Reading the surface of a Streptomyces DUF6197 family protein with a nanobody

The target is a DUF6197 family protein from Streptomyces, possibly one domain of it, with this sequence: MSETADILRYAARIISERGLHTGPHFAHADGSLDICAAIYLAAYGKQPAEFETDEDYSTTLIELSYEARQAIKALSASLPTEPPTVESAPGYEEPSHLEHVSRWASTGQFPDEQPPTAAEVTDHLVRTADALDSPPQSLAA
The binder is a nanobody, and the first parent reads: QVQLVESGGGLVQPGRSLRLSCAASGYSISSYSSAWYRQAPGKQRELVASIFTNGRTLYADSVKGRFTISRDNGKNTVYLQMNSLKPEDTAVYYCNVGRRGYWGQGTQVTVSS

In silico complex, binder last:
């Protein structure tokens, strides 16, 4: 069961149970998780200790992890804003889906917007998963 | 000013080894993570290996067991030892510091009979 939708639903359940972390790093000692860490845990069943202490290592680990990256990309695509770009090579810019979803979950989608609540985040994860499982065009046949 | 200069690329036969160097100036490599990326023609740049300030490393699955990232803080230089090279390793290799901060100019590695 490596389906992106199932990963997103499990991440929503993890956040509902543990809390959403929006501060520094990917995890807090109180048990709460950043949204990308929750997705990683949902995909692989692991929470590296570095999620609390080492942002560079943790970001790199998540970006090297295919199933987590696919789920983060799907969530990023479901947001009304565009992902920020990062320089991936001299003169080349690429979208950063990880930055997009982490920024949304911690600060919201637009300037002056209040950050989403943990409940709003988990609801969005589930809606994204539902859309992946039941795309509108598949019903027209 | 921060500068990164890659060297050590070249044309080699499959199965051979190369060692890439990234000489840094304007900062101390011991204070930041370093990484090697590569970009093959017509493809997106991919992360190959990272070395973190505490000395830990991470590798892409495609190079794990064949490539080793290391550093020499005294020479302010980051290395990529590439063993058992394959044609699919052909790419321009770039070093990077601080994930988004600074990039080198790249060094071409070509693995071909």
């Amino acid at each position: 069961m490596s389906e992106t939708a199932d990963i997103l639903r499990y991440a929503a359940r993890i956040i509902s149970e543990r809390g959403l972390h929006t501060g520094p790093h990917f995890a807090h000692a109180d048990g709460s998780l950043d949204i990308c860490a929750a997705i990683y845990l949902a995909a692989y069943g692991k929470q590296p200790a570095e999620f609390e202490t080492d942002e560079d290592y943790s970001t790199t680990l998540i970006e090297l992890s295919y199933e987590a990256r696919q789920a983060i990309k799907a969530l990023s695509a479901s947001l009304p804003t565009e992902p920020p770009t990062v320089e991936s090579a001299p003169g080349y810019e690429e979208p950063s889906h990880l930055e997009h979803v982490s920024r949304w979950a911690s600060t919201g989608q637009f300037p002056d917007e209040q950050p989403p609540t943990a409940a709003e985040v988990t609801d969005h994860l589930v809606r994204t998963a539902d859309a992946l499982d039941s795309p509108p065009q598949s019903l027209a046949a | 000013q921060v500068q990164l200069v890659e060297s050590g690329g070249g044309l080699v036969q499959p199965g051979r080894s190369l060692r890439l160097s990234c000489a840094a100036s304007g900062y101390s490599i011991s204070s930041y993570s370093s990484a090697w990326y590569r970009q093959a023609p017509g493809k997106q740049r991919e992360l190959v290996a990272s070395i973190f300030t505490n000395g830990r490393t991470l590798y892409a699955d495609s190079v794990k067991g064949r490539f080793t990232i290391s550093r020499d803080n005294g020479k302010n230089t980051v290395y990529l030892q590439m063993n058992s090279l394959k044609p699919e390793d052909t790419a321009v290799y770039y070093c990077n510091v601080g994930r988004r901060g600074y990039w080198g100019q790249g060094t071409q590695v070509t693995v071909s009979s």
Both the structures and the direction of every binding change here are computed, and no measurement has confirmed them. Residues are numbered sequentially along each chain.

Problem: Three mutations enter the parent together: R to D at position 56, R to V at position 99 and R to K at position 100. How do they change binding to the target?

Solution: They are predicted to erode binding, so the parent stays. In the parent, R56, in the second variable loop (CDR2), forms a salt bridge with the target's E50 and a hydrogen bond to its Y57. R99, in CDR3, pairs with the target's E63 and hydrogen-bonds to T60, while R100 has no steady contact. The variant's modelled pose is too uncertain to show new contacts. A likely reason is charge: D56 would face E50 with the same negative sign, and V99 has no charge to offer E63. The three effects cannot be separated.

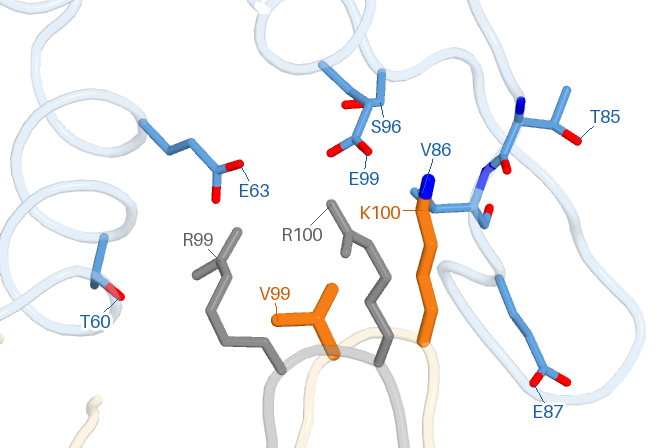
R99V and R100K, with the old side chains in gray, the new ones in orange and target residues T60, E63, T85, V86, E87, S96 and E99 in blue, laid onto the parent's pose. In every panel, a dashed line is a polar contact in that particular model; the text goes by what most predictions agree on, which may be fewer bonds.

Problem: Take the same parent and change S to R at position 33 and F to I at position 52. Is the binder now less effective at binding the target?

Solution: Yes, less effective, by prediction, and the parent is kept. S33, in CDR1, hydrogen-bonds to the target's D56. F52, in CDR2, lies against D56, Y57 and T60 on the same target helix. No dependable pose emerges for the variant. Isoleucine is greasy but has no aromatic ring, which may cost contact beside Y57, though the change at 33 could matter just as much.

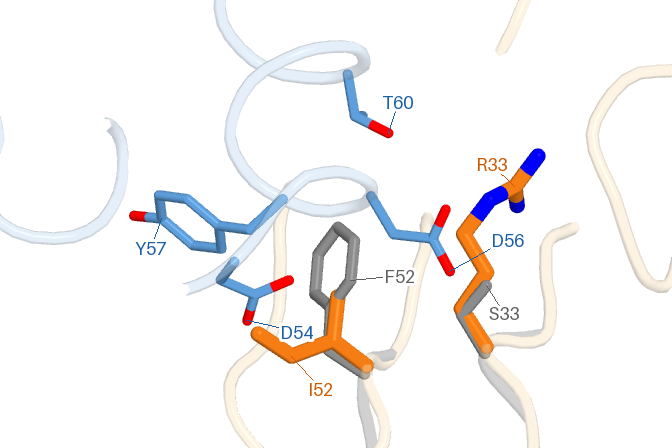
S33R and F52I laid onto the parent's pose, near target residues D54, D56, Y57 and T60.

Problem: Now R becomes K at position 56, R becomes I at position 100 and G becomes Y at position 101. Would you call this variant a gain or a loss for binding?

Solution: Seemingly a gain, according to the prediction, and this variant becomes the parent. K56 keeps the salt bridge with the target's E50 and its contact with Y57, but gives up the hydrogen bond to Y57. In CDR3, I100 only grazes E87 and S88, and Y101 has no steady contact yet. Framework residue R45 also loses its hydrogen bond to the backbone of S88. The listed contacts do not explain the gain; they show only that lysine can preserve the charge pairing at 56.

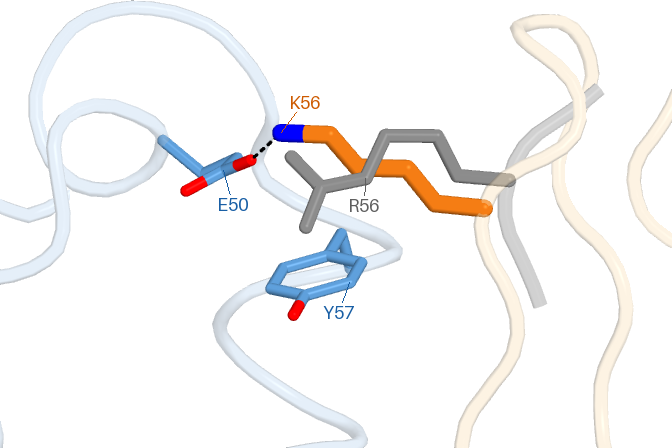
R56K beside target residues E50 and Y57.

Problem: Two mutations go into the new parent: S to M at position 34 and R to S at position 99. What happens to binding?

Solution: It is predicted to fall a long way, and the parent is unchanged. S34, in CDR1, has no steady contact with the target. R99 is busier: it lies against D56, hydrogen-bonds to T60 and forms a salt bridge with E63. The variant's pose cannot be trusted in detail. Serine is short and uncharged, so it cannot replace that salt bridge, but the larger methionine at 34 may share the blame.

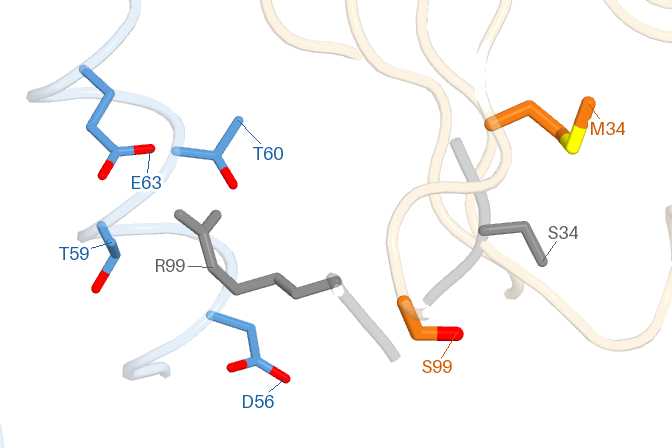
S34M and R99S, with target residues D56, T59, T60 and E63.

Problem: Suppose S becomes A at position 34 and S becomes T at position 50. Does this leave the binder less effective?

Solution: No, more effective, the prediction says, and both mutations are carried forward. Neither site explains it directly: A34 still has no steady contact, and T50, in CDR2, touches the target's T60 as lightly as S50 did. What changes is the pose. Framework residue Y37 now rests on the target's A89, R45 hydrogen-bonds to Y92, and D61 hydrogen-bonds to the backbone of Y66. In exchange, S33 loses its hydrogen bond to D56, and R99 leaves D56. The gain may come from this rearrangement, but neither mutation can claim it alone.

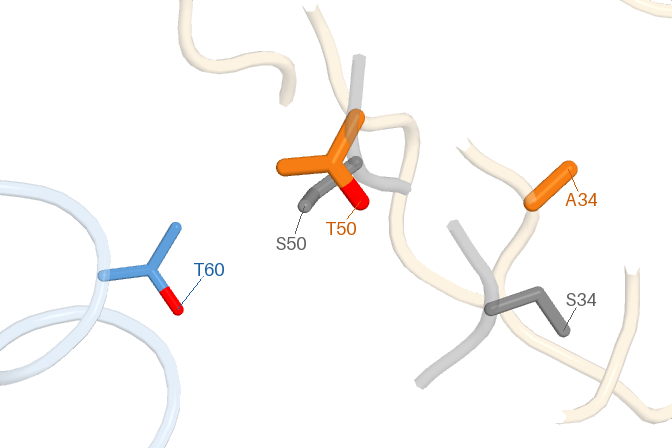
S34A and S50T, with target residue T60.

Problem: In the shifted pose, L becomes F at position 58, N becomes A at position 96 and R becomes K at position 99. Gain or loss?

Solution: Seemingly a heavy loss, as modelled, so the parent remains. L58, in CDR2, sits against the target's Y57, T60 and L61. In CDR3, N96 rests on P90, while R99 now forms a salt bridge with E87, hydrogen-bonds to that residue's backbone and lies against P90. The variant's own contacts cannot be read reliably. Lysine keeps the positive charge at 99, so loss of charge is not the explanation. The larger F58 and the smaller A96 are both candidates.

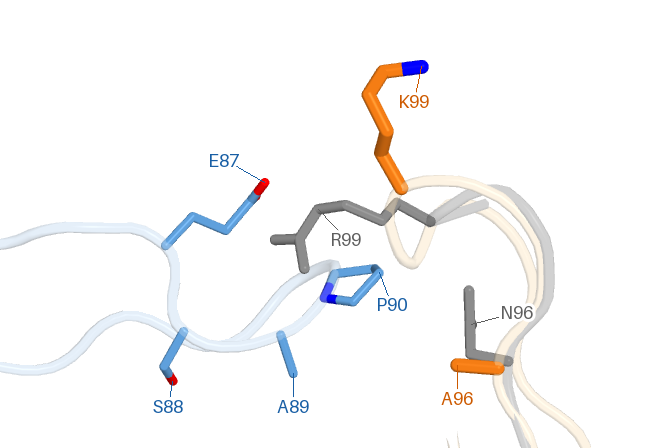
N96A and R99K laid onto the parent's pose, with target residues E87, S88, A89 and P90.

Problem: Try a gentler change at 58, L to I, together with N to M at position 96. How does binding respond?

Solution: It is expected to weaken greatly, and the parent holds. The contacts at stake are L58 with Y57, T60 and L61, and N96 with P90. Again the new pose is unreliable. Isoleucine is as greasy as leucine but differently shaped, so greasiness alone may not satisfy this site. The methionine at 96 keeps that inference tentative.

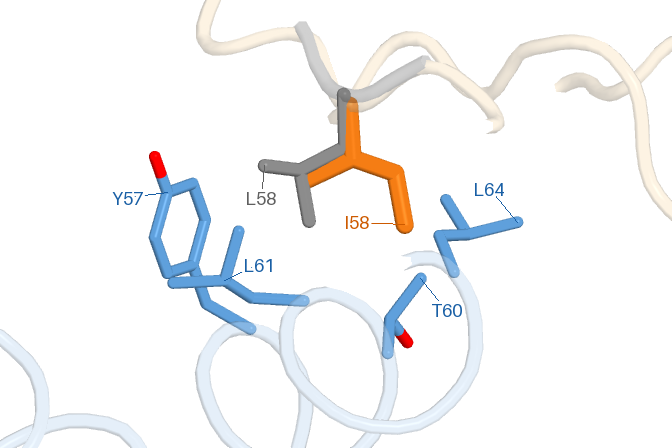
L58I laid onto the parent's pose, with target residues Y57, T60, L61 and L64.

Problem: Next, L becomes N at position 58 and Y becomes R at position 101. Is the variant less effective than the parent?

Solution: Yes, much less effective, by prediction, and it is set aside. Since the pose shift, Y101 has been hydrogen-bonding to the target's E87 and lying against E87, P90 and G91, while L58 keeps its place on Y57, T60 and L61. No firm pose is available for the variant. Polar asparagine suits L58's greasy surroundings poorly, and arginine gives up the aromatic ring at 101. Either could be responsible.

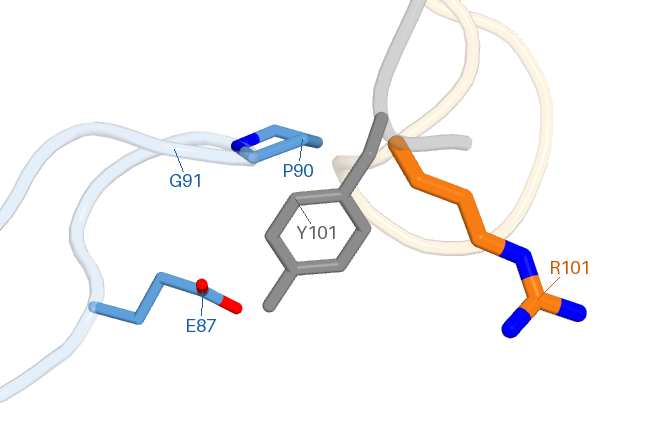
Y101R laid onto the parent's pose, with target residues E87, P90 and G91.

Problem: One mutation alone: Y to W at position 101. Both residues are aromatic, so is it a gain or a loss?

Solution: Seemingly a severe loss, on the computed ranking, and tyrosine stays. Here the effect belongs to one residue. Tryptophan keeps an aromatic surface but is bulkier and lacks tyrosine's hydroxyl group, so it may not reproduce both the hydrogen bond to E87 and the fit against P90 and G91. The model cannot place it confidently.

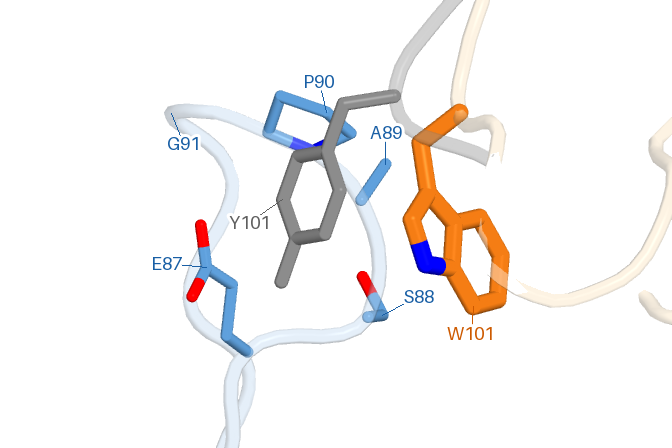
Y101W, with target residues E87, S88, A89, P90 and G91.

Problem: Keep Y to W at position 101 and add N to D at position 96. What does the pair do to binding?

Solution: It is predicted to damage binding badly, and the parent stands. W101 is already a large loss by itself, so this result says little about D96. N96 normally rests on P90, and a negative charge there, with E87 nearby, seems unlikely to help. The pose is too doubtful to check.

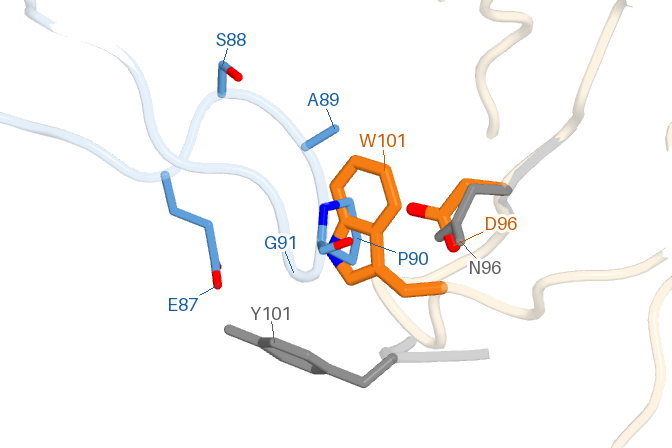
N96D and Y101W laid onto the parent's pose, with target residues E87, S88, A89, P90 and G91.

Problem: Change only position 99, from R to N. Does losing the arginine make the binder less effective?

Solution: No, more effective, in the prediction, and N99 joins the parent. This is surprising on contacts alone. R99's salt bridge with E87, its hydrogen bond to that residue's backbone and its packing against P90 all go; N99 merely brushes P90, and N96 loosens from P90 too. The contacts do not explain the gain. They do suggest that the salt bridge is dispensable in this pose, where Y101 also reaches E87.

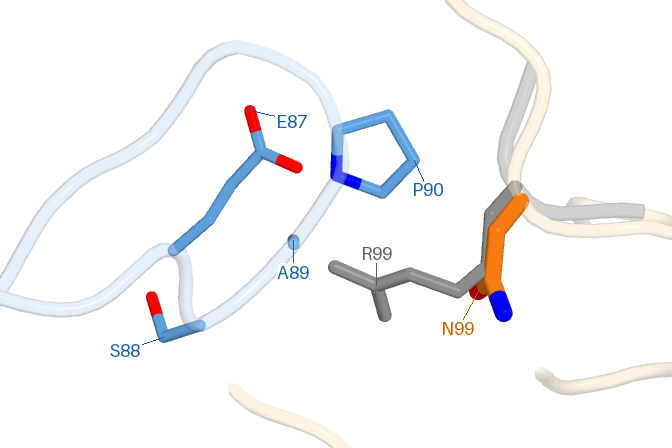
R99N, with target residues E87, S88, A89 and P90.

Problem: Y becomes K at position 32, in CDR1, where the parent makes no steady contact with the target. Would this be a gain, a loss or a wash?

Solution: Seemingly a large loss, by prediction, so Y32 is retained. No contact at the interface accounts for it, and the variant has no reliable pose. Replacing an aromatic residue with a charged one may disturb the binder's own loops, but that is only a guess.

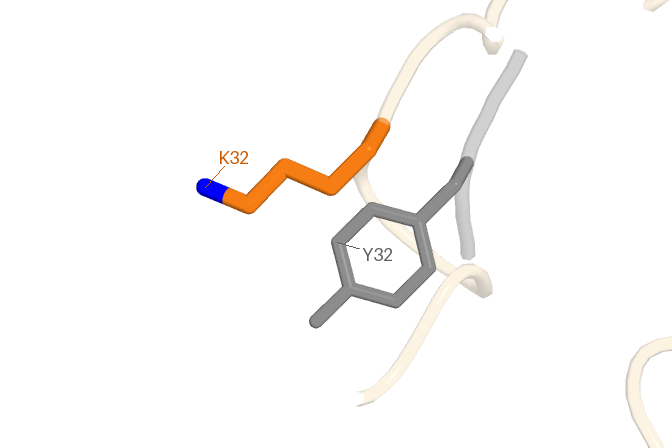
Y32K, with no target residue close enough to be drawn.

Problem: At position 50, T becomes R. What does the larger, charged side chain do for binding?

Solution: It is predicted to weaken it, and T50 remains. Both T50 and R50 only skim the target's T60, so the contacts do not tell the two apart. The added size and charge may simply be awkward there.

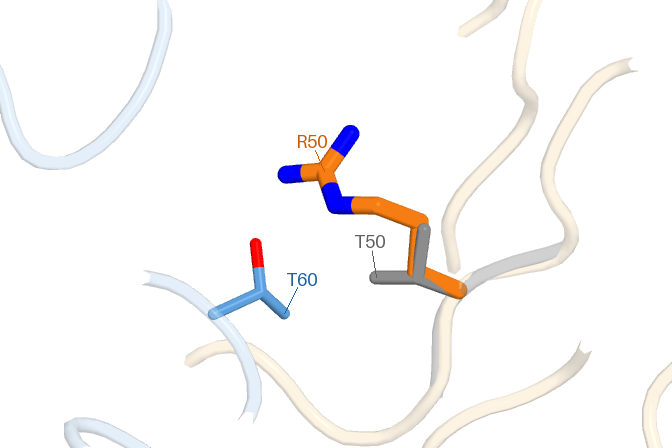
T50R, with target residue T60.

Problem: Position 58 is now tested alone, with L to D. Is the binder less effective?

Solution: Yes, far less effective, the model predicts, and the parent keeps L58. Leucine's contacts are Y57, T60 and L61. Aspartate is shorter and negatively charged, a poor match for a partly greasy patch. The pose is unreliable, but this time no other mutation confuses the result.

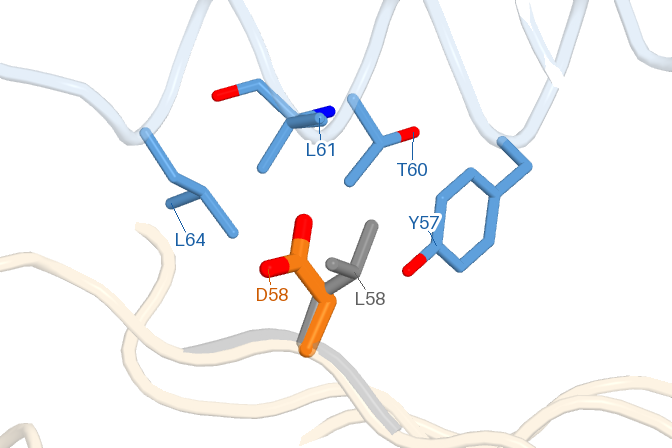
L58D laid onto the parent's pose, with target residues Y57, T60, L61 and L64.

Problem: T becomes V at position 50, T becomes S at position 57 and N becomes S at position 96. Gain or loss?

Solution: Seemingly a marked loss, as computed, and none of the three is kept. V50 actually sits more firmly on T60. However, S57 and S96 lose the faint touches that T57 had with the target's Y57 and N96 had with P90. Elsewhere, Y101 loses its contact with G91, and framework residue W103 loses Y92. The wider loosening may outweigh the local gain, though no single mutation can be blamed.

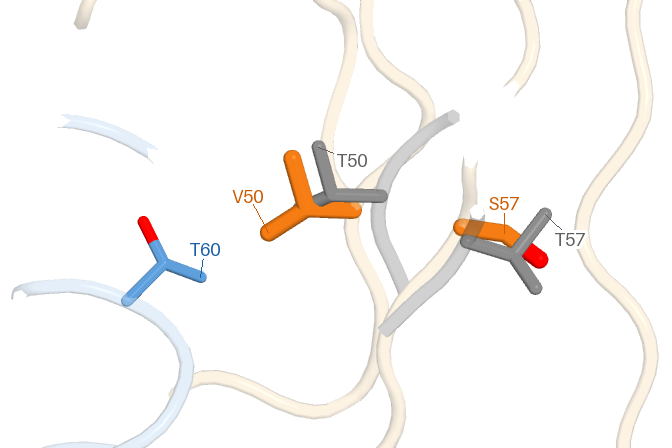
T50V and T57S, with target residue T60.

Problem: F becomes L at position 52, with nothing else altered. How does binding change?

Solution: It is expected to drop sharply, and F52 stays in the parent. Phenylalanine lies against the target's Y57 and T60. Leucine is also greasy but has no aromatic ring, which is probably what this spot misses. The variant's pose is not dependable enough to show more.

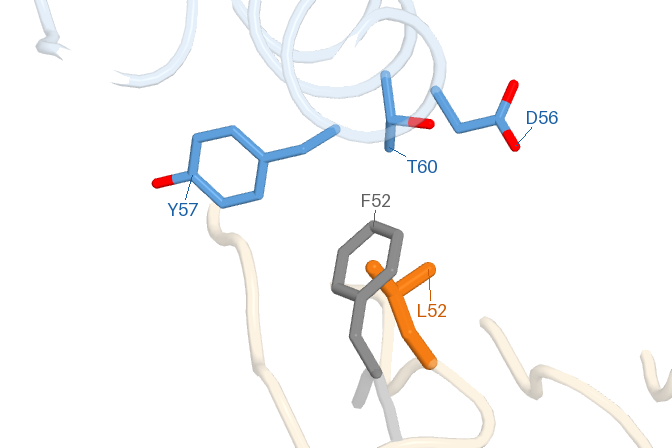
F52L, with target residues D56, Y57 and T60.

Problem: Finally, K becomes I at position 56 and I becomes M at position 100. Does this make the binder less effective?

Solution: Yes, much less effective, by prediction, and the parent survives. K56 has a salt bridge with E50 and rests on Y57, whereas I100 hardly meets P90. Isoleucine has no charge to pair with E50, a plausible reason for the loss, although M100 cannot be excluded. The new pose is unclear.

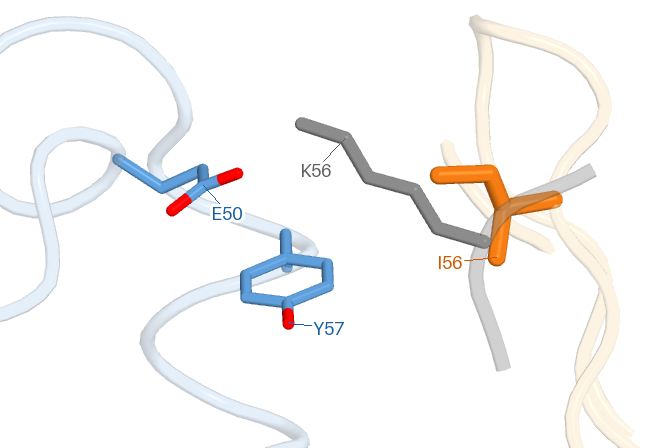
K56I, with target residues E50 and Y57.

The best design overall is therefore the parent created by R to N at position 99. Relative to the first binder it carries S34A, S50T, R56K, R99N, R100I and G101Y. It is predicted to bind far better than that binder, with moderate confidence in its interface. Its sequence is: QVQLVESGGGLVQPGRSLRLSCAASGYSISSYSAAWYRQAPGKQRELVATIFTNGKTLYADSVKGRFTISRDNGKNTVYLQMNSLKPEDTAVYYCNVGNIYYWGQGTQVTVSS

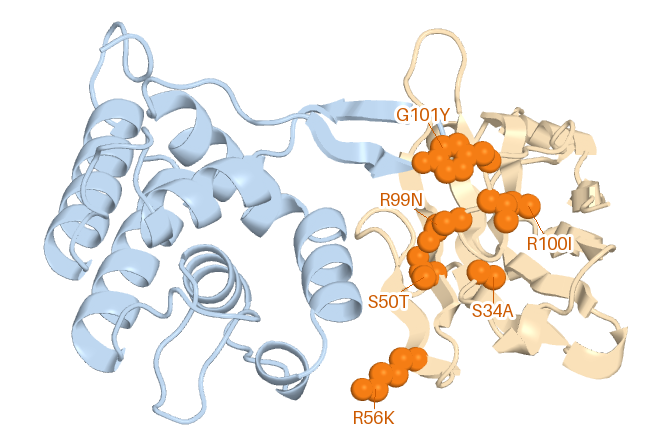
The whole final complex, with the target in pale blue, the binder in pale orange and the side chains that differ from the start as orange spheres.

What does this target want from a binder? On the helix side, the predictions favor F52 against Y57 and T60, and L58 against Y57, T60 and L61. Leucine fails alone at 52, and aspartate fails alone at 58; the other replacements there also lose, but in company. Position 56 favors a positive charge facing E50: lysine sits in the best design, while aspartate and isoleucine appear only in losing combinations.

At the strand and loop around E87 to G91, the predictions favor tyrosine at 101, able both to hydrogen-bond and to offer an aromatic face. Tryptophan alone is a large loss. At 99, asparagine is preferred over arginine in the final pose, so extra charge pairing is not automatically useful. N96 is best left in place, though its replacements were never tested alone.

The framework contributes too: R45 meets Y92, L47 meets L64, Y37 meets A89, W103 spans A89, P90 and Y92, and D61 bonds near L64 and Y66. These positions were not varied, so their importance is inferred from contacts only. Finally, avoid arginine at 50 and lysine at 32. Both are predicted to hurt, even though the contacts do not say why.